Shaping a nanobody against a bacterial response regulator

The site on this target, a bacterial response regulator transcription factor, poses a problem of mixed chemistry. Its helices and loops set aliphatic and aromatic side chains among acidic and polar ones. A binder must cover the nonpolar groups without depriving their polar neighbors of hydrogen-bonding partners.

Target sequence: MKKYKVMIIDDDPVIRELLVINLQAKGYETLAMASGHEALEMFSQTVPDLILLDVMMPDIDGWEVLKIVRDHFEPDEVKILMLTAKNTERDKLIGKSILKADEYVTKPFDLPELFRLIEDLLGEQ

Starting nanobody: DVQLQASGGGSVQAGGSLRLSCVASQNNVRFIFAGWYRQVPGSQRERVALITDQRPILAGSVEGRFTISRDNAKNSIYLQMNNLKPEDSAVYYCRAFAGQTYWGQGTQVTVSS

The two are predicted to dock like this:
């Protein structure tokens, strides 16, 4: 049984803790990062199967993180689910069409729905 | 300012081998991930190989024939290319991420039948 590694990149400690607790309860290995630069540096030690990626972060925004990961990794190597406040349909289109995020979820999010998407992305079911 | 120097290209007959090297100009560079890309004129660059500390990833077309490796002490990555085929002919580029993305200049590989 493969144990998937999920990286959480979100500067809100409440969101990080919520996601870590629930992901670990589902059997995922978790890595919680407070910033985009911290997250990218962690790739030197491990490459996650899935990234839950917040857009609004203080050092580097989630769109820029997405671009860097997609410049180097394909979607079948690293899955990326964007977590963002409800914003324009333009941002969603850019994220999926141009920058190739795998999924896009608005905050506040429904945990059962989020986890169903996570399972679908990782091919569990 | 960090620069990547790619070398080791050349001409070889089908079935032969070449080893490409890519060296960073500064010793304090830590590659977070790095790889090799190739480009045939008129086509987009395609990734041939990528390496992190954990695992290499190879394109399907070169799996079993090419090996990527790295030497962090020398800020270098290598591509060993065995059993070369004419379709491997291309300009090969190294690329690395170490806080930002760097590209090397190309090195030509030509495989004659």
């Amino acid at each position: 049984m493969k144990k998937y590694k999920v990286m959480i990149i979100d500067d809100d400690p409440v969101i990080r803790e919520l996601l870590v607790i629930n992901l670990q309860a589902k059997g995922y290995e978790t890595l919680a990062m407070a910033s985009g630069h911290e997250a990218l540096e962690m790739f030197s030690q491990t490459v996650p199967d899935l990234i839950l990626l917040d857009v609004m972060m203080p050092d580097i925004d989630g769109w820029e993180v997405l671009k860097i990961v997609r410049d180097h990794f394909e979607p079948d190597e690293v899955k990326i689910l964007m977590l963002t406040a409800k914003n324009t349909e333009r941002d969603k289109l850019i994220g999926k069409s141009i920058l190739k995020a795998d999924e896009y979820v608005t905050k506040p999010f429904d945990l059962p729905e989020l986890f169903r998407l996570i399972e679908d992305l990782l091919g569990e079911q | 300012d960090v620069q990547l120097q790619a070398s080791g290209g050349g001409s070889v007959q089908a079935g032969g081998s070449l080893r490409l090297s890519c060296v960073a100009s500064q010793n304090n560079v830590r590659f977070i991930f790095a790889g090799w890309y190739r480009q045939v004129p008129g086509s987009q660059r395609e990734r041939v190989a990528l390496i992190t500390d954990q695992r290499p990833i190879l394109a399907g077309s070169v799996e079993g024939r090419f090996t990527i490796s790295r030497d962090n002490a020398k800020n270098s990555i290598y591509l060993q290319m065995n059993n070369l085929k004419p379709e491997d002919s291309a300009v090969y580029y190294c690329r690395a991420f170490a806080g930002q993305t760097y590209w090397g200049q190309g090195t030509q590989v030509t495989v004659s039948s």

Numbering is sequential along each chain, without an antibody numbering scheme. All structures and effects on binding here are computed, not measured. Each design makes replacements in the nanobody and is compared with the template, the best design up to that point.

At the start, the nanobody's I32 and F33 in CDR1 lie against target E41, F43, S44, H72 and F73. CDR2 meets target S44, Q45, F73 and E77, while CDR3 reaches target L40, I68, D71 and H72. Framework R47 forms a salt bridge with target E77.

1. Binding with F33L and T101S is predicted to worsen. In the template, F33 packs against target F43, H72 and F73, and T101 in CDR3 hydrogen-bonds to target H72. Both new side chains are smaller and may fit less closely, but the variant has no reliable pose in which to check this.

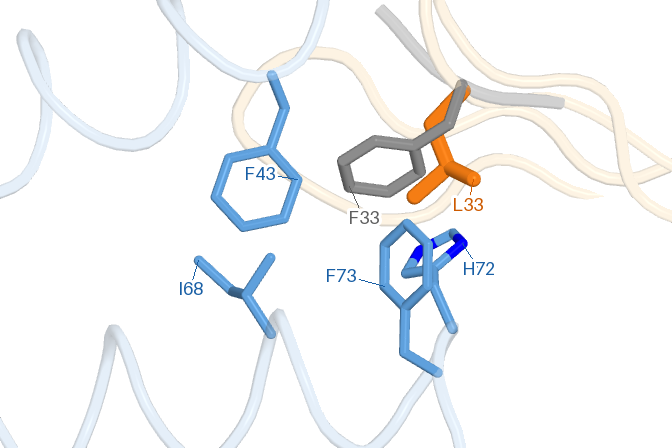
F33L, overlaid on the template's pose near target F43, I68, H72 and F73, with the old side chain gray, the new one orange and target residues blue. Each close-up shows one of several predicted models, with close polar atoms joined by dashes; a bond that most other predictions lack is treated as absent in the text.

2. The binder is altered by I32L and F97N. Its modelled grip is thereby loosened. I32 rests on target E41, F43 and S44, and F97 in CDR3 covers target L40 and I68. The variant's placement is uncertain, though an amide is plausibly a poor substitute for a ring on those aliphatic residues.

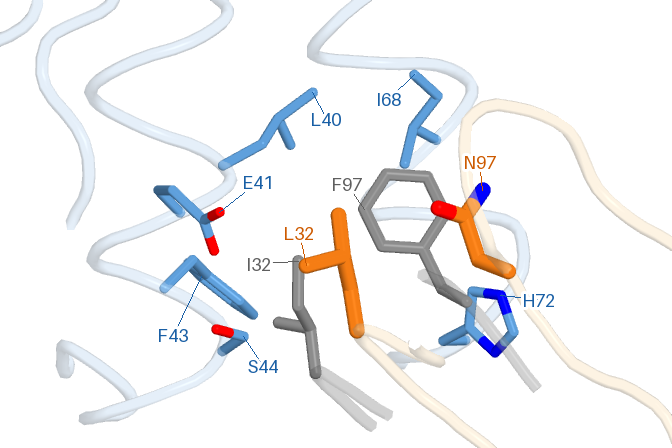
I32L and F97N with target L40, E41, F43, S44, I68 and H72.

3. Consider I32V and F97Y. Relative to the template, predicted affinity is raised greatly. The shorter V32 keeps target E41 and S44 but leaves F43, while Y97 covers target L40 and I68 as phenylalanine did. The nanobody's D53 gains a hydrogen bond to target Q45. These modest shifts do not fully explain so large a gain. Both replacements enter the template.

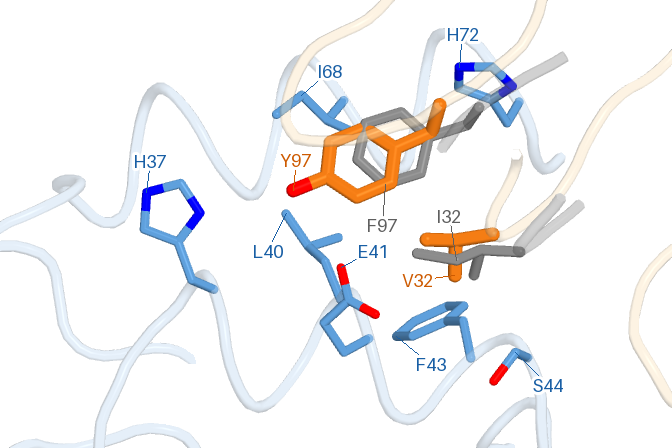
I32V and F97Y with target H37, L40, E41, F43, S44, I68 and H72.

4. With T52A and D53A in CDR2, binding is expected to increase. Position 52 moves from target S44 to F73. D53 had hydrogen-bonded to target S44 and Q45; A53 instead packs on target Q45 and T46, and the backbone-to-backbone hydrogen bond shifts from target S44 to F43. The nanobody's V32 gains target F43 and its I57 gains E77, although its Q54 leaves Q45. Small side chains may let the loop settle closer. Both alanines are carried forward.

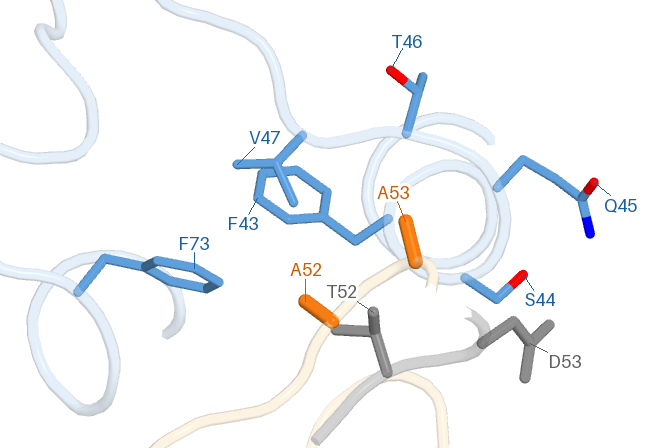
D53A and T52A with target F43, S44, Q45, T46, V47 and F73.

5. Predicted binding with V29I and T101D holds about level. Position 29 in CDR1 makes no lasting contact as either residue. D101 preserves the hydrogen bond to target H72 but puts a negative charge near target D71, against which the nanobody's R95 no longer packs. The repulsion appears tolerable, and the template is unchanged.

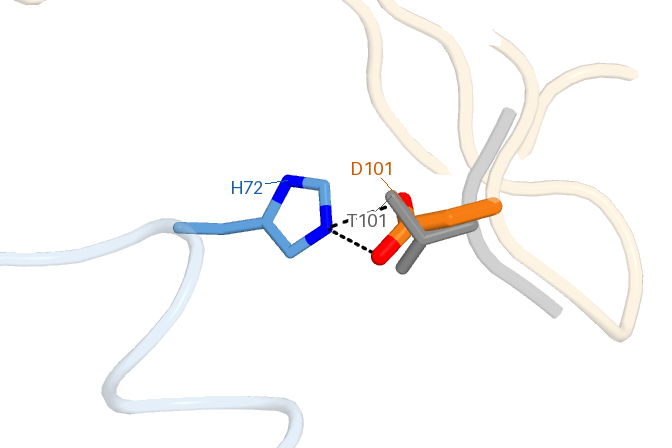
T101D with target H72.

6. The binder receives V32W, L50V and A96Q. Its computed grip is thereby much loosened. W32 trades target F43 and S44 for H37 and L40, and V50 in CDR2 trades target F73 for H72. Q96 in CDR3 loses alanine's glancing contact with target H72. Despite new contacts elsewhere, the nanobody's A52 leaves target F73, and its R95 and T101 leave H72. The bulky indole may push the interface out of register.

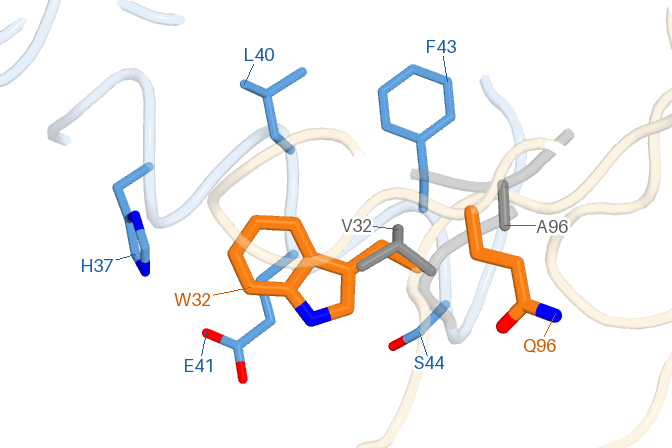
V32W and A96Q with target H37, L40, E41, F43 and S44.

7. Consider F33Y and A52L. Predicted affinity is lowered sharply. Both positions touch target F73 in the template, and both replacements add volume. Crowding is a reasonable inference, but the variant cannot be placed with confidence.

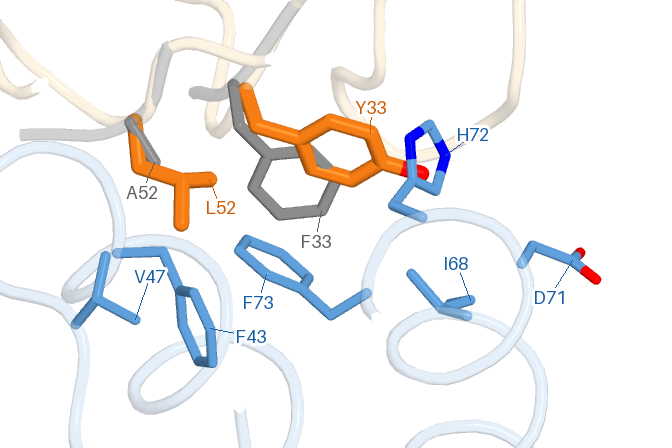
F33Y and A52L, overlaid on the template's pose near target F43, V47, I68, D71, H72 and F73.

8. With A53H and Y97V, binding is expected to decrease steeply. No dependable pose emerges. Histidine may be too large where A53 approaches the backbone of target F43, and valine too short to cover target L40 and I68 as Y97 does.

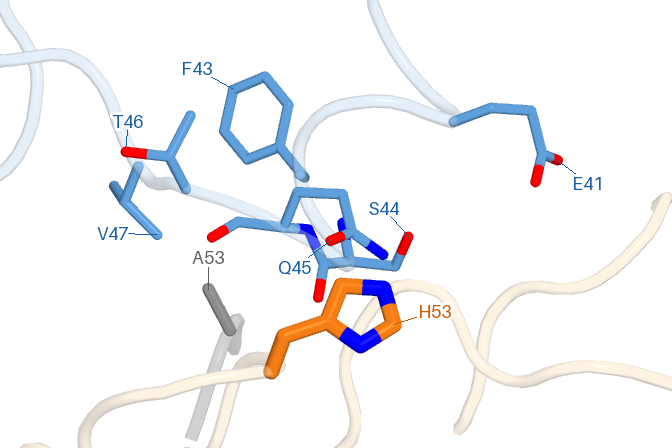
A53H, overlaid on the template's pose near target E41, F43, S44, Q45, T46 and V47.

9. Binding with F33H, A53T and R95T is predicted to worsen greatly. In the template, R95 in CDR3 hydrogen-bonds to the backbone of target D71 and packs on D71 and H72, a reach that threonine probably lacks. The other replacements add polarity where F33 and A53 pack. With the pose unresolved, their effects cannot be separated.

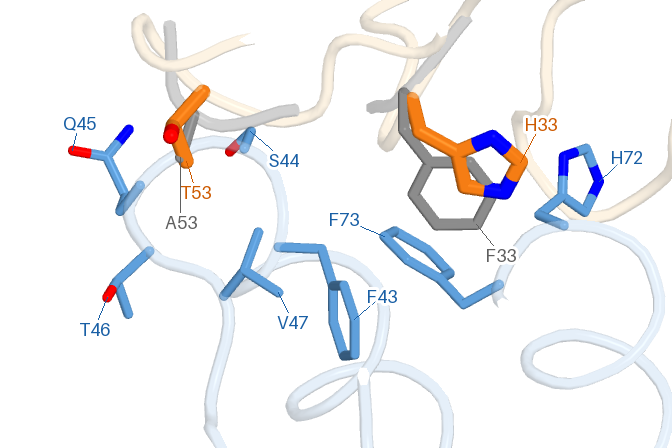
F33H and A53T, overlaid on the template's pose near target F43, S44, Q45, T46, V47, H72 and F73.

10. The binder is altered by F33N, R95V and Y97W. Its modelled grip is thereby far weaker. Asparagine offers little nonpolar surface to target F43 and F73, valine cannot donate arginine's hydrogen bond to target D71, and tryptophan needs more room by target L40 and I68. Any of these could matter, as the variant's position is again uncertain.

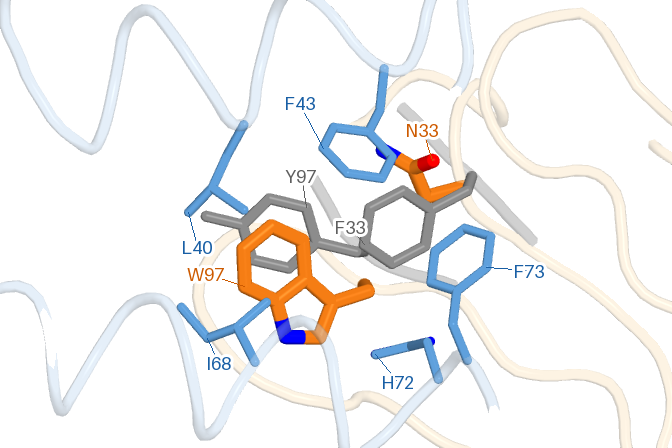
Y97W and F33N, overlaid on the template's pose near target L40, F43, I68, H72 and F73.

11. Consider F33L and A53S. Predicted affinity falls far below the template's. L33 retains target F43, H72 and F73. S53 keeps target Q45 but loses T46 and the backbone hydrogen bond to F43, and the nanobody's A52 leaves target F73. A new salt bridge from its R30 to target E41 does not compensate. The lost contacts implicate serine, although leucine also appeared in design 1 and may contribute.

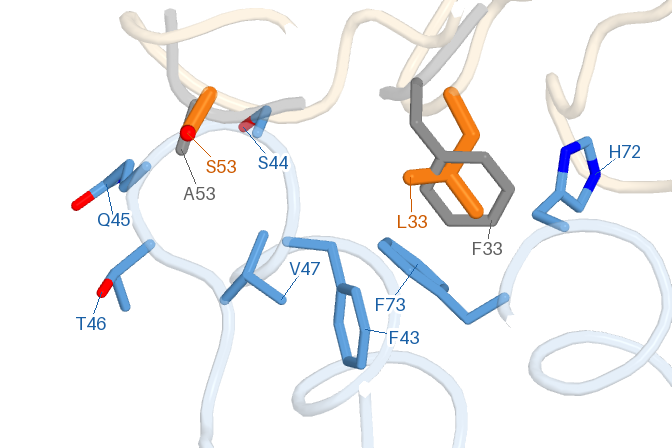
A53S and F33L with target F43, S44, Q45, T46, V47, H72 and F73.

12. With V32W and L50A, binding is expected to decrease markedly. There is no trustworthy pose, but the pairing echoes design 6: a large ring replaces valine beside target E41, F43 and S44, while a shorter side chain replaces the leucine on target F73. Crowding, lost packing or both may be responsible.

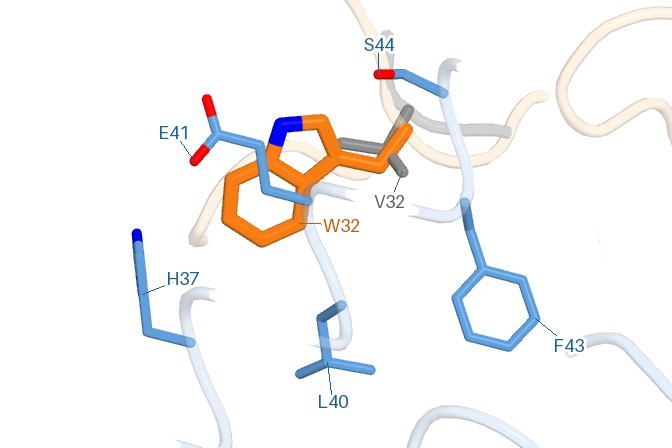
V32W with target H37, L40, E41, F43 and S44.

13. Predicted binding with R30N and F33I holds roughly steady. R30 in CDR1 has no persistent partner, and N30 only grazes target E41. I33 keeps target F43, H72 and F73, suggesting that this position need not be aromatic. The nanobody's L50 gains target H72 as its A52 loses F73. The template stands.

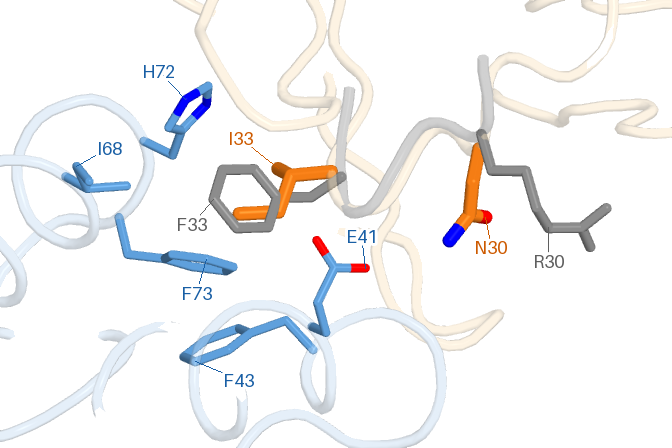
F33I and R30N with target E41, F43, I68, H72 and F73.

14. The binder receives F33I, A98K and T101D. Its computed grip is thereby tightened. In CDR3, A98 had no stable contact, whereas K98 forms a salt bridge with target E41. I33 holds target H72 and F73 but leaves F43, and D101 hydrogen-bonds to target H72 while lying near D71. The nanobody's A52, R95 and Y97 lose packing on target F73, D71 and L40, respectively. Since F33I and T101D each appeared in a level design, lysine is the likeliest source of the gain, though it is not tested alone. All three join the template.

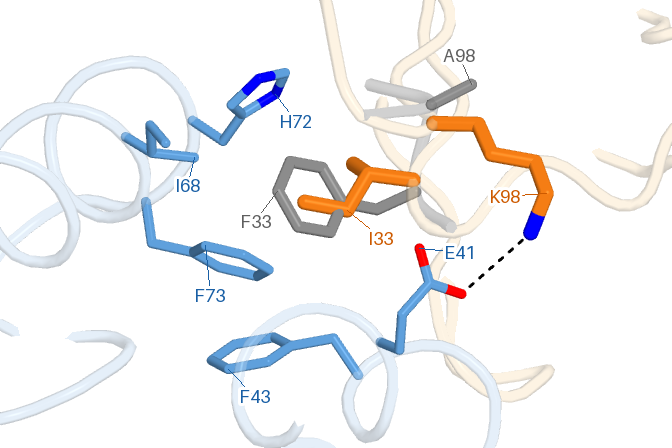
F33I and A98K with target E41, F43, I68, H72 and F73.

15. Consider R30Y and Y97F. Predicted affinity is neither clearly raised nor lowered. Y30 finds target S44, where arginine had no steady partner, and F97 adds target L40 and H72 to the I68 contact. The extra packing brings no evident benefit, and the tyrosine hydroxyl at 97 seems dispensable here. Neither replacement is kept.

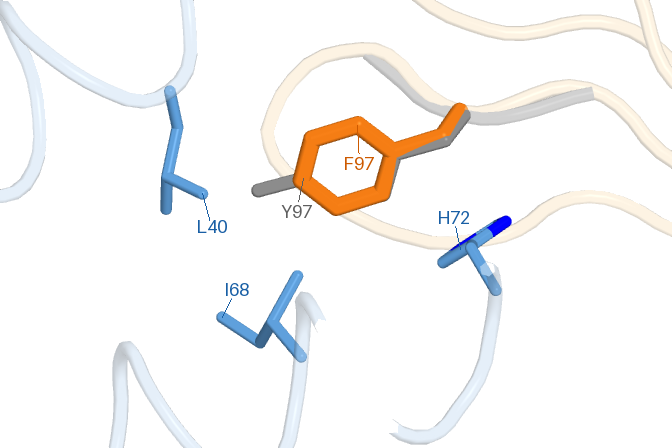
Y97F with target L40, I68 and H72.

16. With A53S, R95Y and Y97F, binding is expected to decrease greatly. The pose is unreliable. Because Y97F was tolerated in design 15, suspicion falls on disturbing A53 beside target F43 and on removing the R95 hydrogen bond to target D71.

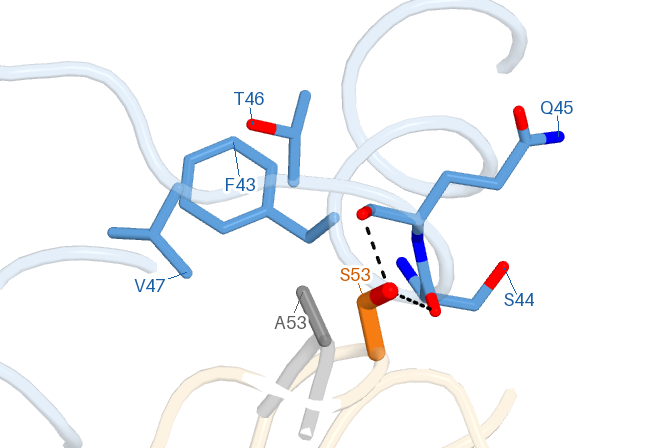
A53S with target F43, S44, Q45, T46 and V47.

Design 14 is the best overall, with a confidently modelled interface and far stronger predicted binding than the start. It carries I32V, F33I, T52A, D53A, F97Y, A98K and T101D.

Final nanobody: DVQLQASGGGSVQAGGSLRLSCVASQNNVRFVIAGWYRQVPGSQRERVALIAAQRPILAGSVEGRFTISRDNAKNSIYLQMNNLKPEDSAVYYCRAYKGQDYWGQGTQVTVSS

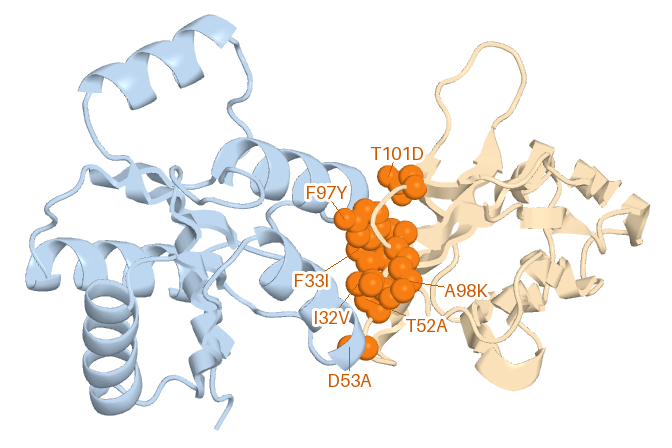
The final complex, with the target pale blue, the nanobody pale orange and side chains that differ from the start as orange spheres.

The predictions favor compact nonpolar side chains in the nanobody's CDR1 and CDR2: valine at 32 against target E41, F43 and S44, isoleucine or phenylalanine at 33 and leucine at 50 against target H72 and F73, and alanines at 52 and 53, the latter allowing a backbone hydrogen bond to target F43. In CDR3 they favor tyrosine or phenylalanine at 97 over target I68, arginine at 95 for the backbone of target D71, and probably lysine at 98 for target E41. Threonine or aspartate at 101 can hydrogen-bond to target H72. The nanobody's R47 and I57 also support the interface at target E77, but are never varied.

The predictions argue against tryptophan at 32, polar groups at 33, shortening L50, enlarging A52 or A53, replacing R95, and small side chains or tryptophan at 97. Each of these appears only alongside other replacements, so each warning remains an inference.